Researcher: The target is a bacterial DUF3791 domain-containing protein: MTDLKKKINYTVVCIAEFADRFDIAVKDAFNYLYKYQGIAFLKEHYDIEHTLSIDDAIDDLIIVCSNNGGYLK

The starting binder is a nanobody, numbered sequentially along its chain: EVQLVESGGGVVQPGGSLRLSCAASGFTFSEYVMYWYRQAAGIERELIASIDTDGFTLYVKSVKGRFTISRDNSENTMYLQMNSLRAEDTGLYYCATEPEYYRRSSEDLHWGQGTLVTVSS

Predicted starting complex, target first:
């Protein structure tokens, strides 16, 4: 699997798990993460984030979004 | 001082509709994210919908497609239009907003007193 495909797959997994954490639709989770810089964070920090547990990665996304105007906690 | 006052609760049959209002005062309403929470008996309050300062809305899956959150910044009022009501929607409905800008603590929301919605079958 190419490095790009690995990053895309990881991002998709994070969006789905974020959606499950907050009981929202996957599309809404993507739109939220995009708006509050969560998607940009995953792309930029993939090398570290994909080595964490998924729960730790979701916790990081919550913090990153909160620092950028987000409000889900 | 921040005040949030909910209204519009009542008794309704399954499949019915209600519109809740949250009148806000004591802060610059247009600059804050607004929330609706609900609390069924024996359960913790749960977020059901939010609307940010740009009008971006989120709903939990159980209400998406049936409930609509909106805000009127000129009237300092948030609304929740509830359609296709079910017995499971019975509970106290609270409006809430985030605390002061200094810190974003998940524990320090400002709450209204709640308005009771009863869906009786």

Modeller: All structures and binding changes here are computed predictions, not measurements.

Researcher: The first variant is Phe56Arg/Leu58His/Ser105Glu. In the binder's CDR2, Phe56 rests against target Asn31, Tyr32 and Lys35, and Leu58 against target Asp28, Tyr32, Tyr71 and Leu72. In CDR3, Ser105 grazes target Lys73. Is predicted binding better, worse or the same?

Modeller: Far worse, with no reliable bound arrangement. Polar side chains probably suit the target's aromatic patch poorly, though no single replacement can be blamed.

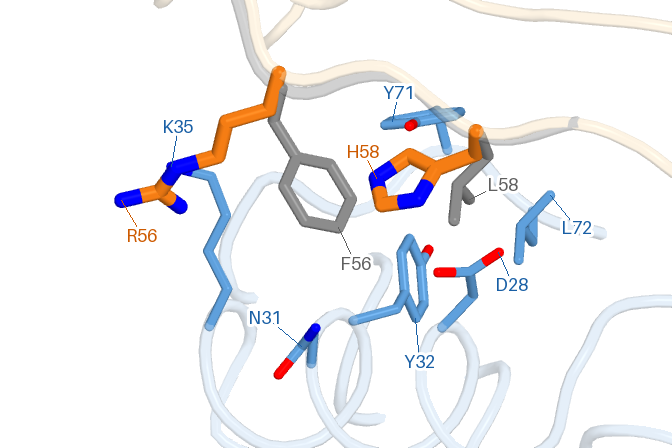
Leu58His/Phe56Arg overlaid on the earlier pose near target Tyr32, Lys35 and Tyr71, with old side chains gray, new ones orange and target residues blue. The close-ups each come from a single predicted structure, whose polar contacts are dashed; the text counts only contacts that most of the models share.

Researcher: In CDR3, Glu98 forms a salt bridge with target Lys73, and Arg104 hydrogen-bonds to the backbone of target Ser66. What does Glu98Tyr/Arg104Trp do to the complex's predicted strength?

Modeller: It weakens it greatly, leaving no dependable pose. Losing the charge pair or adding bulky rings could be responsible.

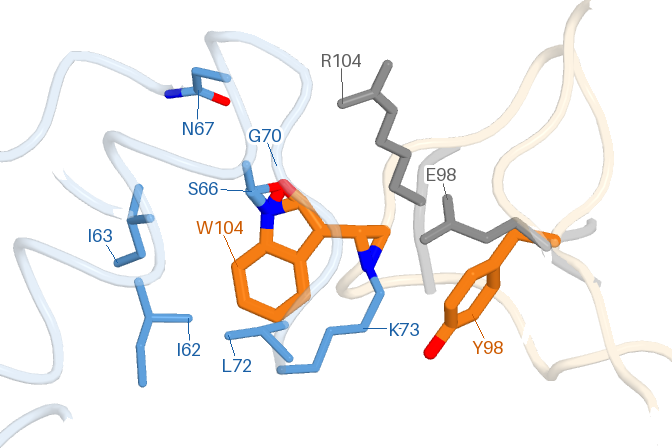
Glu98Tyr/Arg104Trp with target Ile62, Ile63, Ser66 and Lys73.

Researcher: True or false: Leu58Ile, reshaping the side chain against target Asp28, Tyr32, Tyr71 and Leu72, would boost predicted affinity.

Modeller: False; it goes down. Isoleucine keeps both tyrosines and reaches target Ile24, but loses Asp28 and Leu72. Both side chains are hydrophobic, so shape seems to matter.

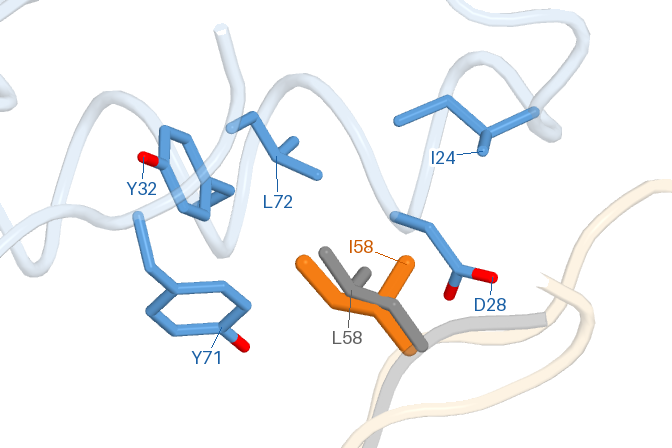
Leu58Ile with target Ile24, Asp28, Tyr32, Tyr71 and Leu72.

Researcher: Does Ser105Gly, removing a side chain at the edge of target Lys73, reduce predicted binding?

Modeller: No, it roughly holds, and the starting design stays. Glycine still grazes Lys73. Binder Glu98 loses its salt bridge to that lysine, apparently at little cost here.

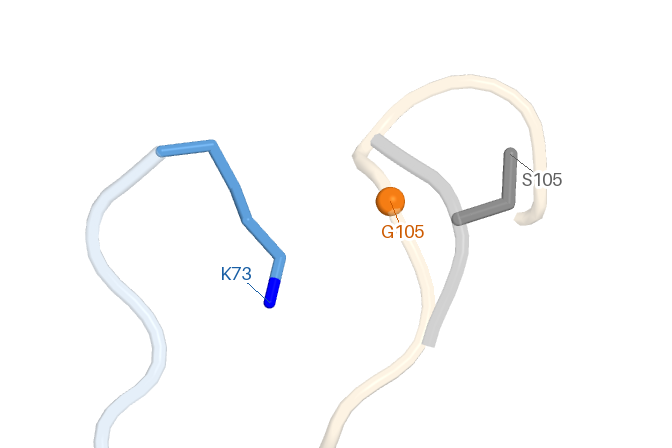
Ser105Gly with target Lys73.

Researcher: Phe56Met replaces the ring lying against target Asn31, Tyr32 and Lys35. Is it expected to bind better, worse or the same?

Modeller: Better, and it becomes the best design so far. Methionine keeps those contacts, while the backbone of binder Tyr59 gains hydrogen bonds to target Ala25 and Asp28. Binder Leu58 trades target Tyr71 for Ile24. A flexible hydrophobic chain may let CDR2 settle more closely.

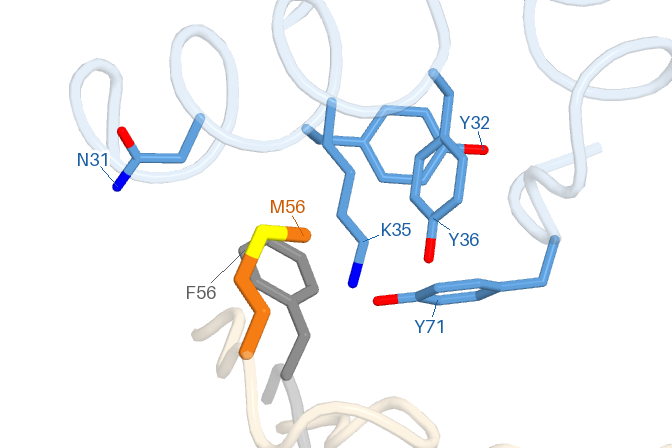
Phe56Met with target Asn31, Tyr32 and Lys35.

Researcher: With Met56 carried forward, what does Tyr59Lys, at the CDR2 position bonded to target Ala25 and Asp28, do to modelled binding?

Modeller: It weakens it sharply. The Asp28 bond survives, but the Ala25 bond goes, and nearby binder residues lose packing against target Asp23, Ile24 and Asp28. Since position 59 binds through its backbone, lysine may act indirectly by shifting this stretch.

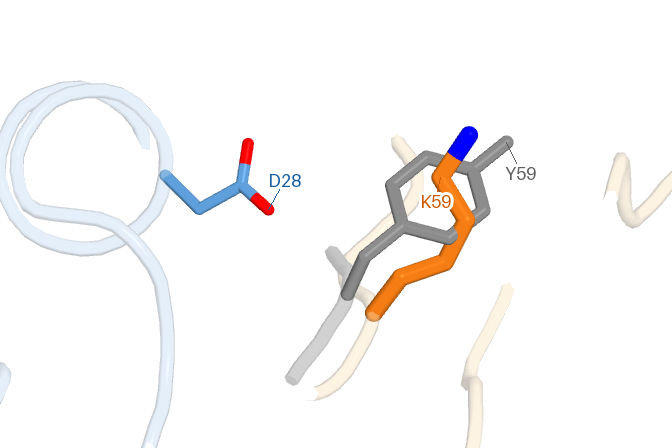
Tyr59Lys with target Asp28.

Researcher: Asp52 in CDR2 pairs with target Lys35 and hydrogen-bonds to Tyr36, while binder Leu58 now touches target Ile24, Asp28, Tyr32 and Leu72. True or false: Asp52Ile/Leu58Val would raise predicted affinity.

Modeller: False; it falls steeply, and no convincing complex emerges. Isoleucine cannot make aspartate's polar bonds, and valine has less reach than leucine, so either could contribute.

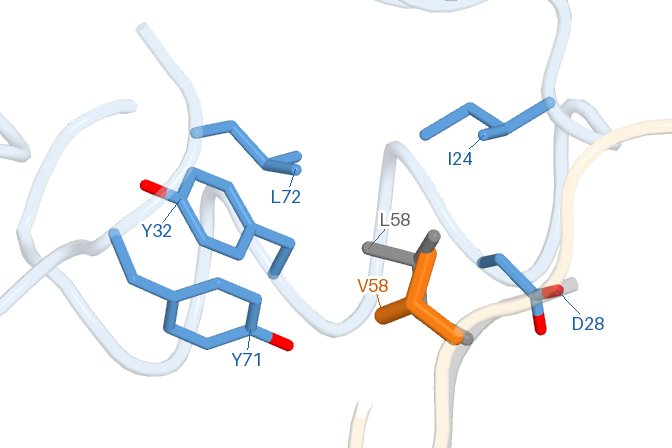
Leu58Val with target Ile24, Asp28, Tyr32 and Leu72.

Researcher: Val33Phe/Met56Arg/Glu98Ser changes a CDR1 contact with target Tyr71, the methionine against target Asn31, Tyr32 and Lys35, and the bridge to target Lys73. Does it reduce computed binding?

Modeller: Yes, severely, and the binder's placement becomes uncertain. Arginine beside positively charged Lys35 is one suspect, but the added bulk and missing acid are others.

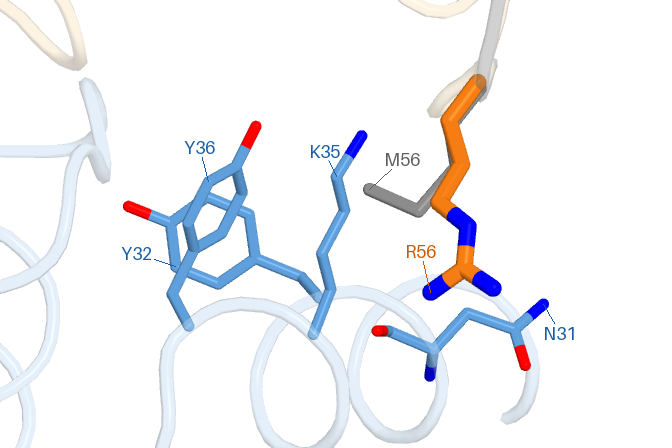
Met56Arg overlaid on the earlier pose near target Asn31, Tyr32 and Lys35.

Researcher: Val33 and Tyr35 in CDR1 both lean on target Tyr71. How does Val33Leu/Tyr35Leu compare with the best design so far?

Modeller: Predicted binding is worse. Both leucines still touch Tyr71, but CDR2 loses contacts with target Ala25, Tyr32 and Leu72. Repacking around the tyrosine may displace the neighbouring loop.

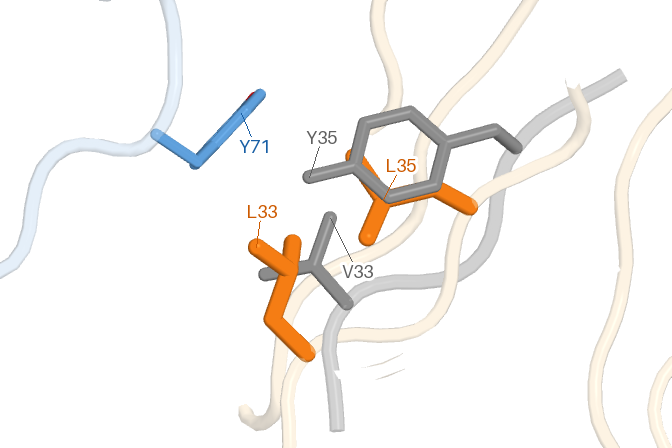
Val33Leu/Tyr35Leu with target Tyr71.

Researcher: Thr53Ser/Met56Arg/Glu98Arg alters a CDR2 threonine with no lasting contact, the methionine against target Asn31, Tyr32 and Lys35, and the partner of target Lys73. What happens to the complex's predicted strength?

Modeller: It drops greatly, with no trustworthy pose. Each arginine would sit near a target lysine, so charge repulsion is plausible.

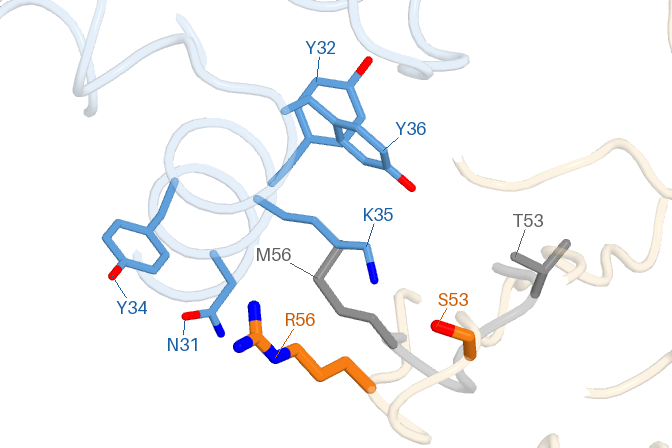
Thr53Ser/Met56Arg with target Asn31, Tyr32, Lys35 and Tyr36.

Researcher: True or false: Glu98Gly alone, removing the acid paired with target Lys73, would improve predicted affinity.

Modeller: False; it falls a long way. Glycine makes no lasting target contact. The bridge also disappears with Ser105Gly at little cost, so extra flexibility at the base of CDR3 may be part of this penalty.

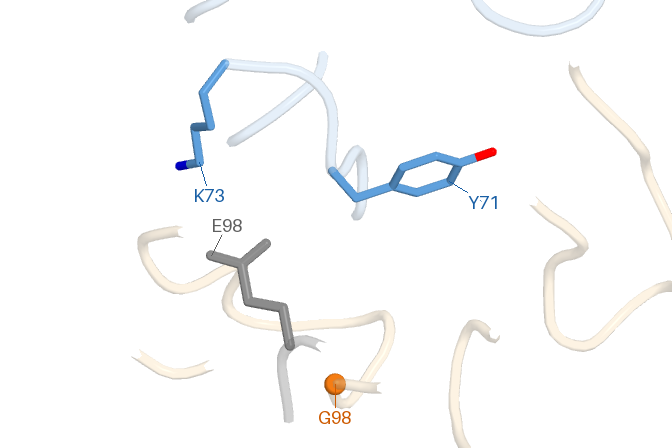
Glu98Gly with target Tyr71 and Lys73.

Researcher: Binder Val33 touches target Tyr71, while Glu100 in CDR3 has no stable partner. Does Val33Ile/Glu100Gln reduce modelled binding?

Modeller: No, it increases it, and both replacements join Met56 in the best design so far. Ile33 stays on Tyr71, while Gln100 hydrogen-bonds to target Tyr36 and the backbone of target Gly69. Binder Asp54, Met56 and Tyr101 gain packing against target Lys35, Tyr36 and Gly69, respectively. Both fuller packing and the new bonds may help.

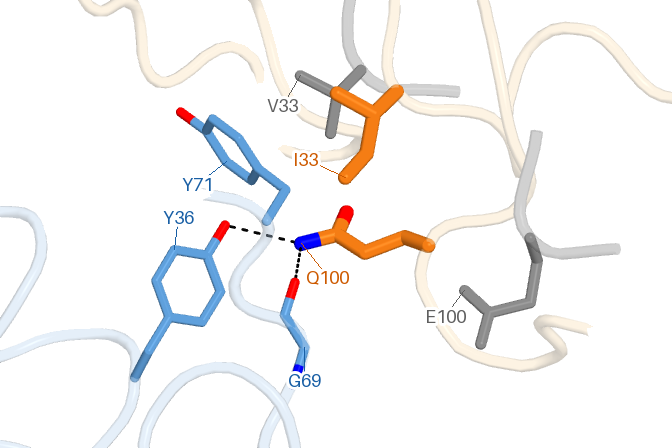
Val33Ile/Glu100Gln with target Tyr36, Gly69 and Tyr71.

Researcher: Gln100Leu replaces the amide bonded to target Tyr36 and Gly69. Is predicted binding better, worse or unchanged?

Modeller: Far worse. Leucine finds no steady partner, and the added packing by binder Asp54 and Met56 disappears. Leucine is similar in size, which suggests that glutamine's hydrogen bonding matters.

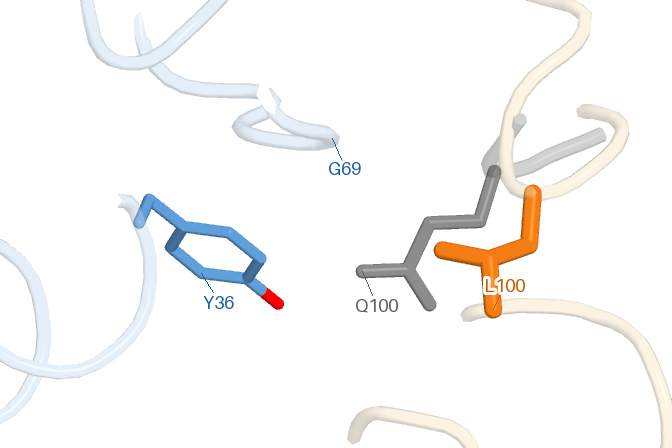
Gln100Leu with target Tyr36 and Gly69.

Researcher: Binder Tyr101 rests on target Gly69, while Thr57 in CDR2 and, by now, Arg104 in CDR3 lack stable contacts. What does Thr57Gln/Tyr101Arg/Arg104Tyr do to the complex?

Modeller: It is predicted to strengthen it, and all three carry forward. Tyr104 lies against target Ile62, Ile63, Ser66 and Lys73, and binder Tyr102 gains target Asn68 and Gly69. Gln57 stays unengaged, Arg101 only skims the target, and binder Gln100 loses its bond to target Tyr36. A ring covering the isoleucines is a plausible explanation, though no variant isolates it.

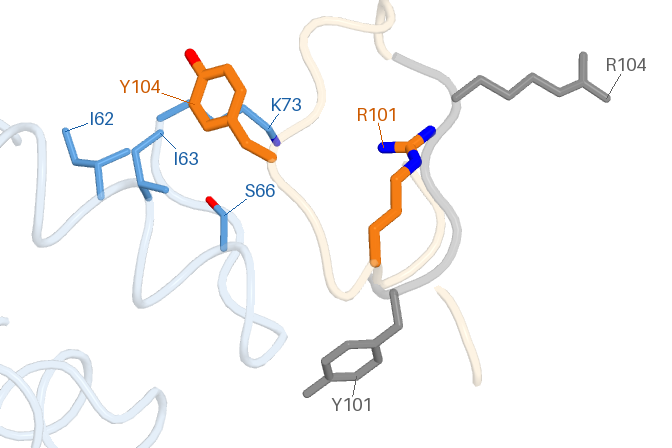
Tyr101Arg/Arg104Tyr, with the old binder overlaid on the new pose near target Ile62, Ile63, Ser66 and Lys73.

Researcher: Binder Tyr59 now only brushes target Asp23, Ile24 and Asp28. True or false: Tyr59Asn would boost predicted affinity.

Modeller: False; it stays about level, so tyrosine remains. Asparagine brushes the same residues, suggesting that the ring is dispensable in this design.

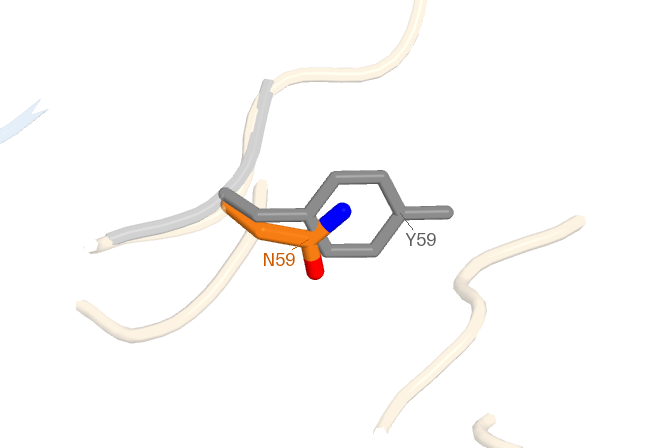
Tyr59Asn, with no target residue close enough to draw.

Researcher: Binder Ile33 touches target Tyr71, binder Tyr59 skims target Asp23, Ile24 and Asp28, and Arg103 in CDR3 shares a backbone hydrogen bond with target Ser66. Does Ile33Lys/Tyr59Arg/Arg103Thr reduce expected binding?

Modeller: Yes, greatly, and no credible pose remains. Burying a charge against Tyr71 may be costly, although the other replacements could contribute.

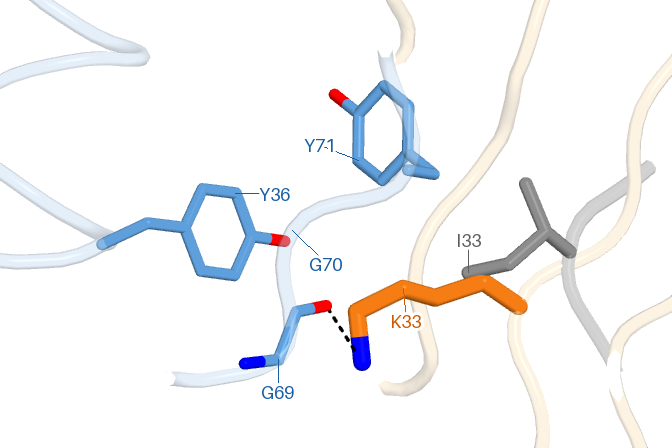
Ile33Lys with target Tyr36, Gly69, Gly70 and Tyr71.

Researcher: Tyr35Phe/Arg101Tyr/Tyr104Phe changes the tyrosine on target Tyr71, the arginine skimming target Ser66, Gly69 and Gly70, and the tyrosine on target Ile62, Ile63, Ser66 and Lys73. Is it better, worse or the same as the best design so far?

Modeller: Predicted binding is far worse. Phe35 keeps Tyr71, but Tyr101 has no lasting contact, and Phe104 leaves the isoleucines and only grazes the target. Binder Gln100 also loses its bond to Gly69. One or both tyrosine hydroxyls may help position the binder, but the contacts do not show how.

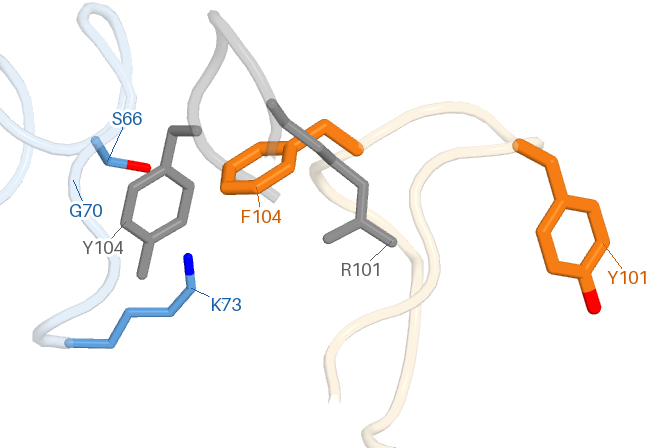
Arg101Tyr/Tyr104Phe, with the old binder overlaid on the new pose near target Ser66, Gly70 and Lys73.

Researcher: Which design is best overall?

Modeller: The one carrying Val33Ile/Phe56Met/Thr57Gln/Glu100Gln/Tyr101Arg/Arg104Tyr, which has a confidently modelled interface and is predicted to bind far better than the start: EVQLVESGGGVVQPGGSLRLSCAASGFTFSEYIMYWYRQAAGIERELIASIDTDGMQLYVKSVKGRFTISRDNSENTMYLQMNSLRAEDTGLYYCATEPQRYRYSSEDLHWGQGTLVTVSS

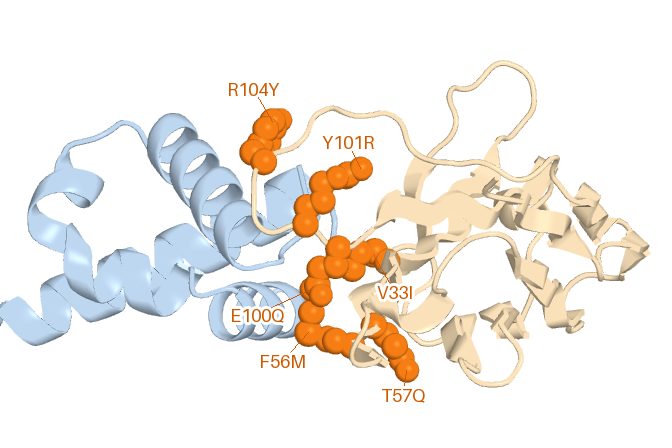
The final complex, with the target pale blue, the binder pale orange and side chains that differ from the start as orange spheres.

Researcher: What does this target want from a binder?

Modeller: The predictions favor a closely fitted, uncharged core. Binder Ile33, Tyr35, Ser50 and Leu58 surround target Tyr71, with the serine supplying a hydrogen bond, and flexible Met56 lies against target Tyr32 and Lys35.

Around that core, they favor complementary charges. Binder Asp52 and Asp54 meet target Lys35, binder Glu98 meets target Lys73, and framework Lys61 and Lys64 meet target Asp20 and Asp28, though only position 98 among these is varied alone. In CDR3, they favor a neutral amide at 100 for the backbone of target Gly69, a backbone bond from 103 to target Ser66, and probably tyrosine at 104 over target Ile62 and Ile63.

They disfavor isoleucine at binder position 58, lysine at 59, glycine at 98 and leucine at 100. Positive charges at 33, 56 or 98 also look worth avoiding, although that evidence comes only from combined replacements.